# Designing a minibinder against retinol-binding protein 1

The target is mouse retinol-binding protein 1: MPVDFNGYWKMLSNENFEEYLRALDVNVALRKIANLLKPDKEIVQDGDHMIIRTLSTFRNYIMDFQVGKEFEEDLTGIDDRKCMTTVSWDGDKLQCVQKGEKEGRGWTQWIEGDELHLEMRAEGVICKQVFKKVH

The starting design is an 85-residue minibinder: MSELMRKLKRQLKQSGIFNEEELEEAFDEEEKKTGRPPSSEEEGIERIYDIVRSAFKKKMAKYAGADGLSEDEAIERFKEYKRRQ

Modelled complex:
Amino acid sequence: MPVDFNGYWKMLSNENFEEYLRALDVNVALRKIANLLKPDKEIVQDGDHMIIRTLSTFRNYIMDFQVGKEFEEDLTGIDDRKCMTTVSWDGDKLQCVQKGEKEGRGWTQWIEGDELHLEMRAEGVICKQVFKKVH
Amino acid sequence: MSELMRKLKRQLKQSGIFNEEELEEAFDEEEKKTGRPPSSEEEGIERIYDIVRSAFKKKMAKYAGADGLSEDEAIERFKEYKRRQ
């Protein structure tokens, strides 16, 4: 059976997020308060159709996409850029490429037990987040 | 206010997280509490963190009923409020 990301996920850890945001040219005031974001993830997966909601204290960010189909991603509220984004399966992992101004921008998402793992990348900087399933 | 604090206030204003009134109140309260400009960039950044936490606590209390909760509990209550928006 394919990997099942469905659920509500609460953040356990968030490593190197400030430097990741710096690589995206996020200003110092917002970078220093990033720990107040404390995002949860809500994922609805129906085959290759996915809705990923990142639910934080300040902002919510919603991705609604078909795996394998390139779309224009509007990153308003993060670094205010637009990217041509494609999400694909790589074995049991989702691989995301966010083509635009920033080199190597993308992320990888996978499951280990009841943990959702997310590795975000930009300009050679890596941020690692881990979430725990609560529903 | 110092040039650093003015820059950081502008950055917070551009974020849209807080309105003008909320920012002015929070910066005025911090200035009254400390009574002097920051002596280093690091101190200025720590003050901004304190300003934002204070302003956000007020916002959580006003909109999500978070009075008297721990910071972690208040944050979780406010995330629930935001989800319903």

The target site combines hydrophobic residues, including Val28, Ala29, Ile33, Leu36 and Phe58, with charged ones, including Lys10, Glu18, Arg22, Lys32, Lys38 and Asp40. All structures and outcomes here come from computational prediction rather than experiment. Each trial is compared with the parent sequence, the best design up to that point.

## 1. Q11L and F56M

What happens with Q11L in helix 1 and F56M in helix 3? The pair is expected to reduce affinity sharply. In the parent sequence, Gln11 hydrogen-bonds to the backbone of target Ala29, and Phe56 rests against target Thr57 and Phe58. Leucine's side chain cannot make that bond, but the variant has no reliable pose to reveal the cause.

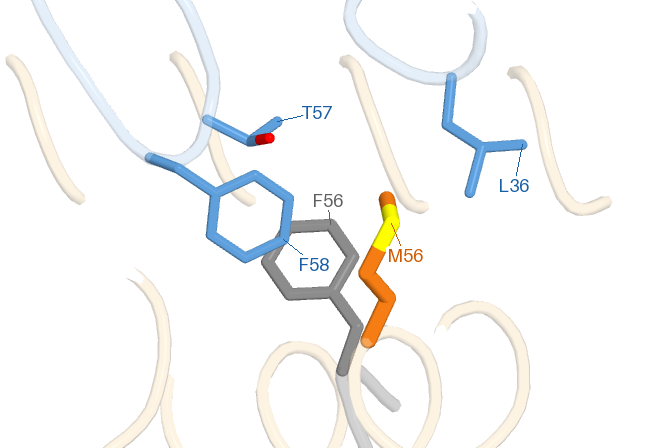
F56M near target Leu36, Thr57 and Phe58, with the old side chain gray, the new one orange and target residues blue. The close-ups each come from a single predicted structure, whose polar contacts are dashed; some don't hold up in repeat predictions, and the text doesn't count them.

## 2. I17V and R53W

How does the loop replacement I17V fare alongside R53W in helix 3? Together they are predicted to destabilize the complex greatly. Binder Ile17 originally meets target Phe58, and binder Arg53 meets target Leu36. Valine may fall short, or tryptophan may crowd the interface; the variant's placement is uncertain.

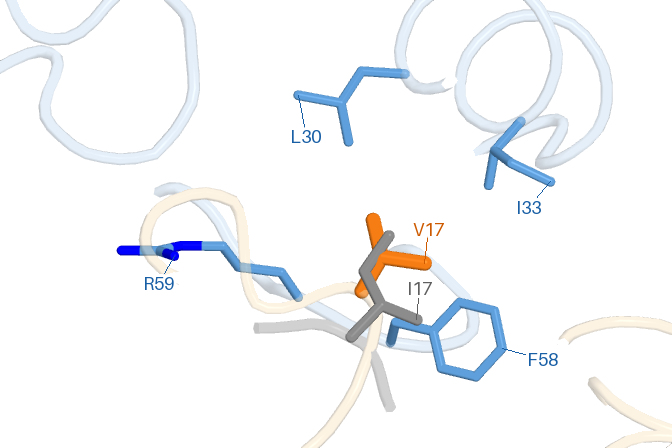
I17V beside target Leu30, Ile33, Phe58 and Arg59.

## 3. F56S and E76D

What follows from F56S with E76D in helix 4? A large reduction in affinity is expected. No dependable pose emerges, but serine removes the ring that lay against target Phe58, and aspartate shortens the side chain that formed a salt bridge with target Lys10. Either could matter.

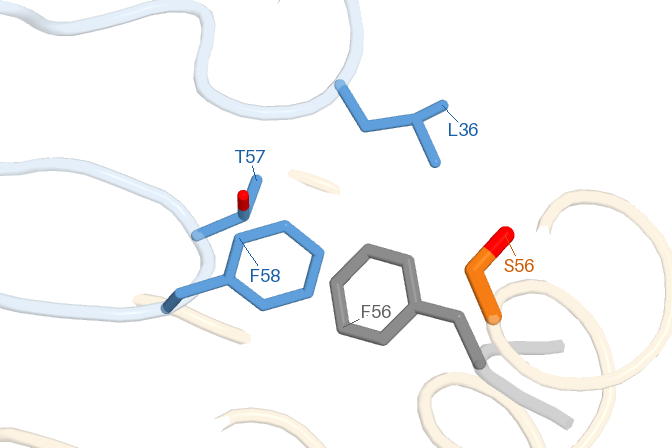
F56S laid onto the parent's pose, with target Leu36, Thr57 and Phe58.

## 4. I17F and I45E

What if I17F accompanies I45E in helix 3? This combination is expected to enhance affinity greatly. Binder Phe17 keeps the contact with target Phe58 and adds target Ile33. Binder position 45 leaves target Lys32 to touch target Val28 and form a salt bridge with target Arg22, despite the target's negative Glu18 nearby. Fuller packing and charge pairing may both contribute, outweighing the contacts binder Ser15 loses. Both replacements carry forward.

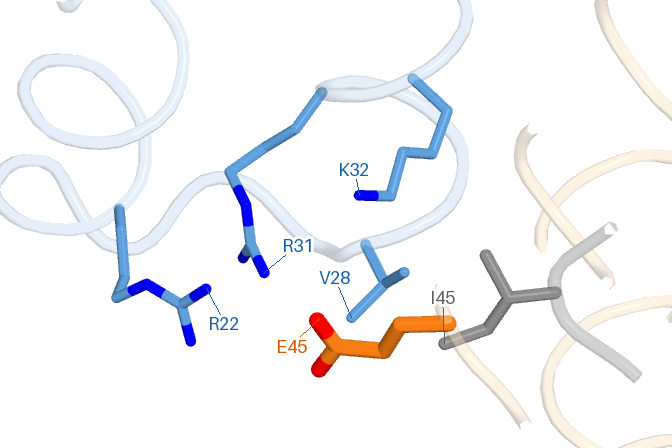
I45E among target Arg22, Val28, Arg31 and Lys32.

## 5. G16M and K79L

How do G16M in the loop and K79L in helix 4 compare with the parent sequence? They are predicted to destabilize the complex severely. Binder Gly16 has no lasting target contact, whereas binder Lys79 bonds to target Lys38's backbone and pairs with target Asp40. Leucine can do neither, a plausible cause, though the variant's pose is unresolved.

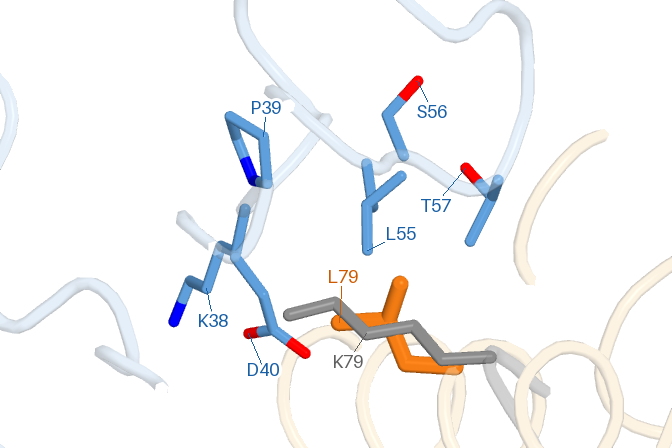
K79L with target Lys38, Pro39, Asp40, Leu55, Ser56 and Thr57.

## 6. E45Q and V52Q

What do two glutamines in helix 3, E45Q and V52Q, do? Expected affinity falls steeply. The first removes the charge facing target Arg22; the second puts a polar amide where valine meets target Lys32, Ile33 and Leu36. Without a trustworthy pose, both explanations remain tentative.

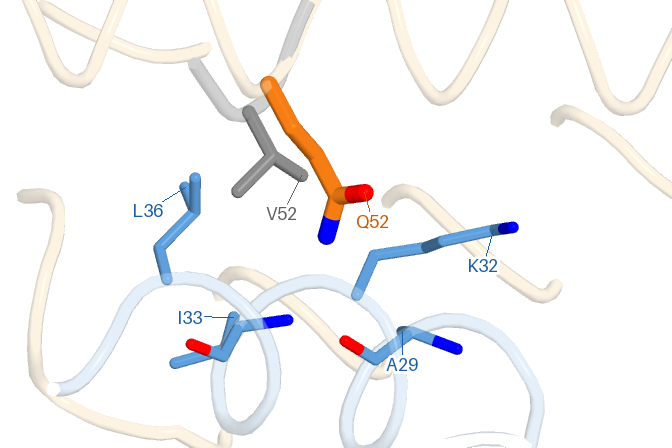
V52Q superimposed on the parent's pose, near target Ala29, Lys32, Ile33 and Leu36.

## 7. Y49E and F78Y

Where do Y49E in helix 3 and F78Y in helix 4 lead? Predicted affinity is essentially unchanged, so the parent sequence stays. Binder position 49 trades contact with target Leu36 for a salt bridge to target Lys32, while either ring at binder position 78 touches target Thr57. Gains and losses may cancel.

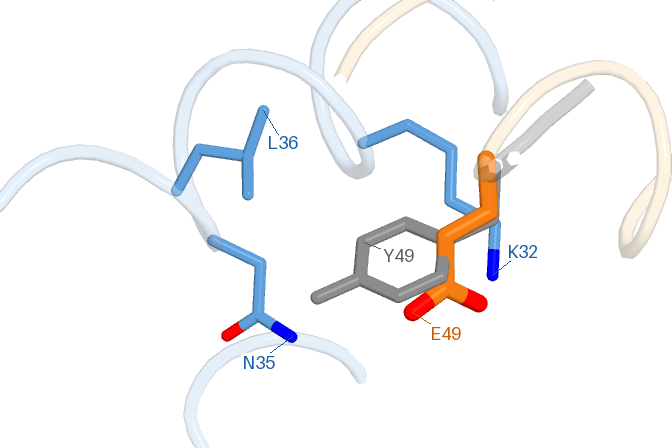
Y49E alongside target Lys32, Asn35 and Leu36.

## 8. R53M and K79R

What is the effect of R53M with K79R? The complex is predicted to be far less stable. Methionine removes a charge beside target Leu36, while arginine preserves the one facing target Asp40. Arginine's broader tip might fit poorly, but the binder cannot be placed reliably, and neither replacement is isolated.

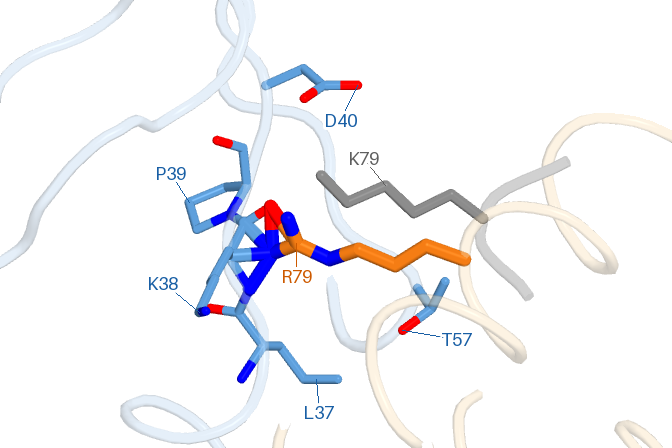
K79R near target Leu37, Lys38, Pro39, Asp40 and Thr57.

## 9. R53Y and K79S

And R53Y with K79S, at the same positions? These are expected to reduce affinity substantially. Binder Tyr53 maintains contact with target Leu36, but binder Ser79 only grazes target Lys38 and Thr57, losing lysine's hydrogen bond and salt bridge. That points toward the shortened side chain.

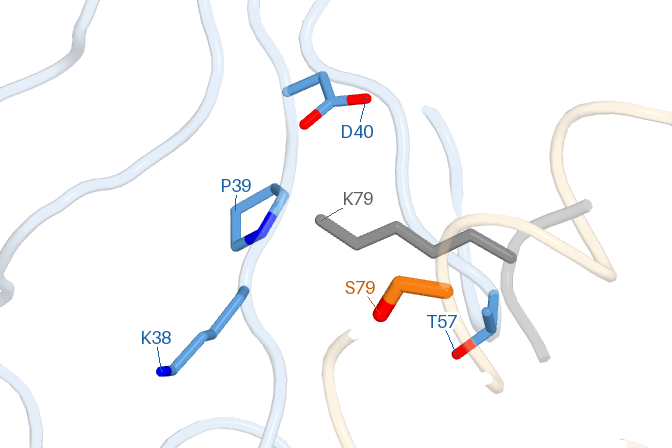
K79S beside target Lys38, Pro39, Asp40 and Thr57.

## 10. F18A and E76D

How does the binder respond to F18A in the loop plus E76D? Strong destabilization of the complex is predicted. Alanine removes a ring that contacts target Ile33, and aspartate has less reach toward target Lys10. The pose is uncertain, and since E76D also appears in trial 3, F18A cannot take sole blame.

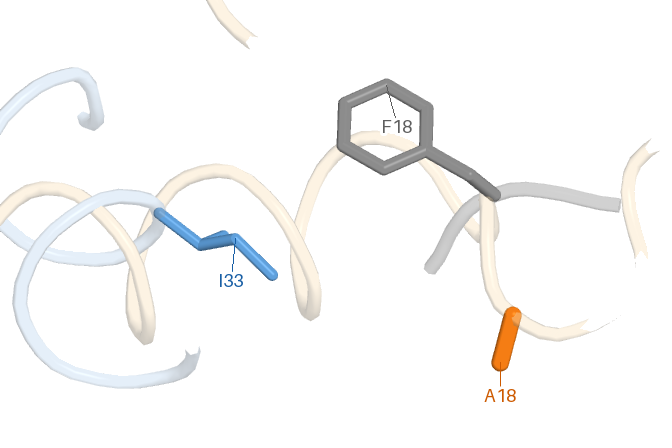
F18A laid onto the parent's pose beside target Ile33.

## 11. Y49H and I75L

What comes of Y49H with I75L in helix 4? Expected affinity stays about level, and neither is retained. Binder His49 keeps contact with target Lys32 but not Leu36, while binder Leu75 meets target Lys38 as isoleucine does. Both positions appear to allow some variation.

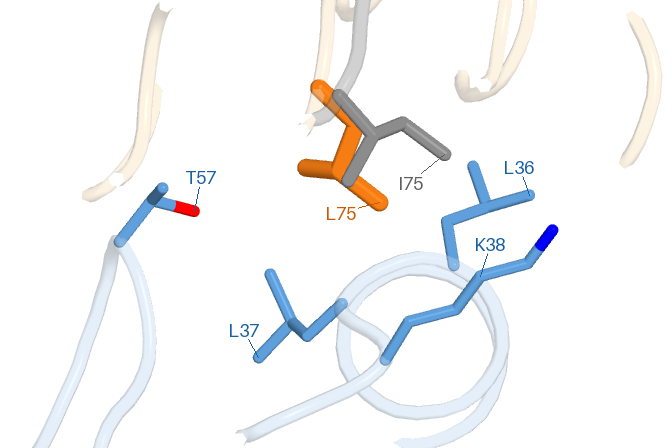
I75L with target Leu36, Leu37, Lys38 and Thr57.

## 12. I75L and K79G

What if I75L comes with K79G instead? This pairing is predicted to destabilize the complex greatly. Neither position holds a steady target contact, and the bonds to target Lys38 and Asp40 from binder position 79 disappear. Because I75L is tolerated in trial 11, glycine is the likelier cause; it also tends to weaken helices.

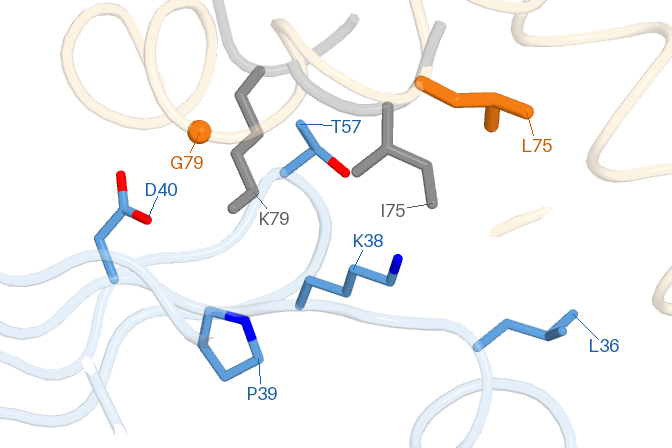
K79G and I75L near target Leu36, Lys38, Pro39, Asp40 and Thr57.

## 13. I48V and Y49E

How do the helix 3 neighbors I48V and Y49E perform? They are expected to enhance affinity, and both enter the parent sequence. Binder position 48 only brushes target Lys32 before and after, while binder Glu49 again forms a salt bridge with that lysine. The charge pair plausibly helps, although trial 7 shows it does not guarantee a gain.

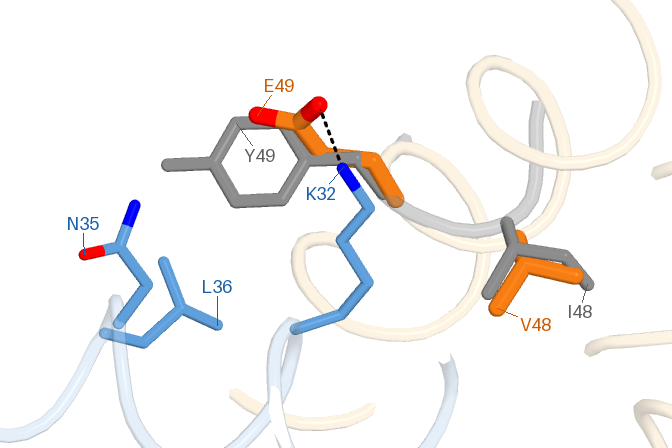
Y49E and I48V with target Lys32, Asn35 and Leu36.

## 14. A64V and F78Y

What results from A64V in helix 3 with F78Y? The replacements are expected to reduce affinity. Binder position 64 still lacks a steady target contact, and binder position 78 still meets target Thr57, so the contacts offer no explanation. A cost from tyrosine's hydroxyl would also fit trial 7, but remains unproven.

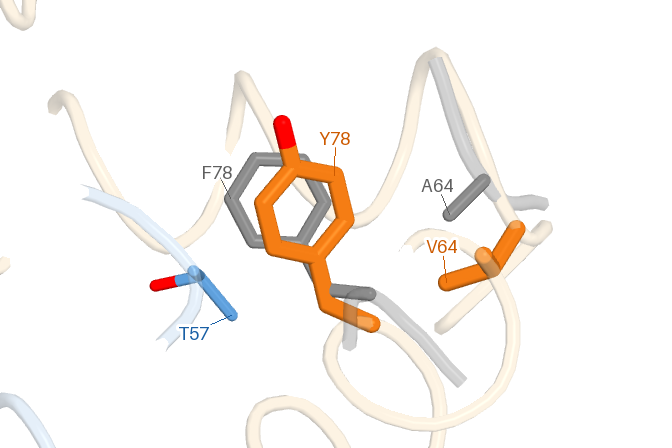
F78Y and A64V shown with target Thr57.

## 15. L12D and E49K

What about L12D in helix 1 with E49K? The prediction is a heavily destabilized complex. Aspartate puts charge where leucine touches target Ala29 and Ile33, and lysine replaces the acidic partner of target Lys32. Buried charge and repulsion are reasonable suspects, though no credible pose is available.

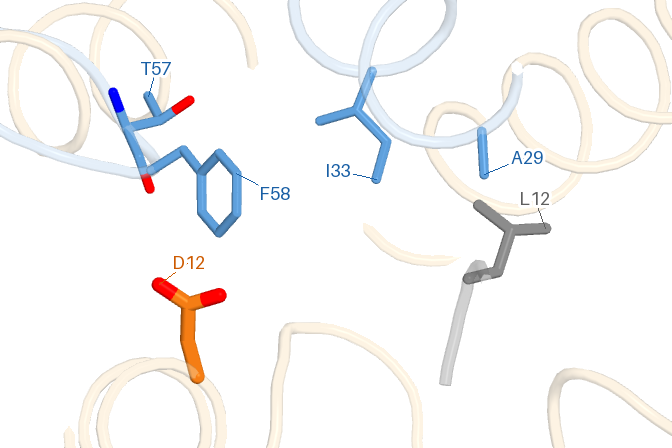
L12D overlaid on the parent's pose, with target Ala29, Ile33, Thr57 and Phe58.

## 16. L8Y and Y63E

How do L8Y in helix 1 and Y63E in helix 3 turn out? They are predicted to stabilize the complex, and both are kept. Binder Tyr8 lies against target Val28 as leucine did, and binder Val48 now joins it. Binder position 63 has no steady target contact in either form. Packing around target Val28 may improve, but neither replacement can be credited alone.

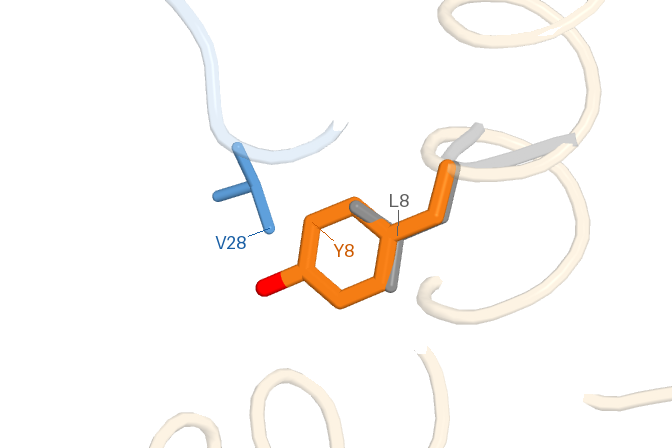
L8Y beside target Val28.

## What the target wants

The best design carries L8Y, I17F, I45E, I48V, Y49E and Y63E, with a confidently modelled interface and far higher expected affinity than the start: MSELMRKYKRQLKQSGFFNEEELEEAFDEEEKKTGRPPSSEEEGEERVEDIVRSAFKKKMAKEAGADGLSEDEAIERFKEYKRRQ

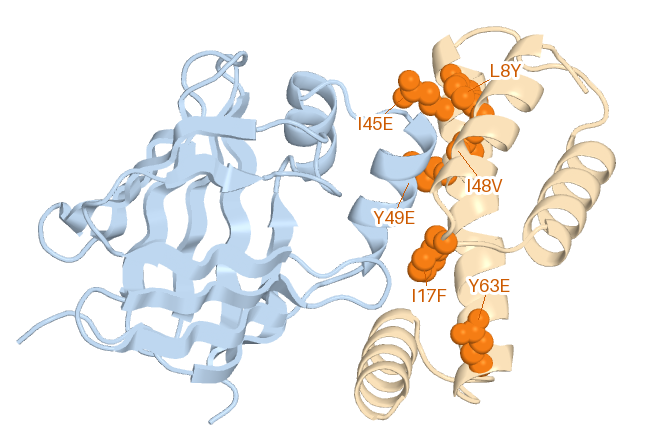
The final complex, with the target pale blue, the binder pale orange and side chains that differ from the start as orange spheres.

The predictions favor hydrophobic cover over target Ala29, Ile33, Leu36 and Phe58, supplied by binder Leu12, Phe17, Phe18, Val52 and Phe56, with binder Tyr8 against target Val28. Around this patch they favor complementary charges: binder Glu45 for target Arg22 and Arg31, binder Glu49 for target Lys32, and binder Lys79 for target Asp40 and the backbone of target Lys38.

They disfavor variants that shrink the central hydrophobic side chains or make them polar, neutralize binder Glu45, reverse the charge of binder Glu49, or replace binder Lys79, even with arginine. Because every trial pairs two replacements, these preferences for individual positions remain inferences.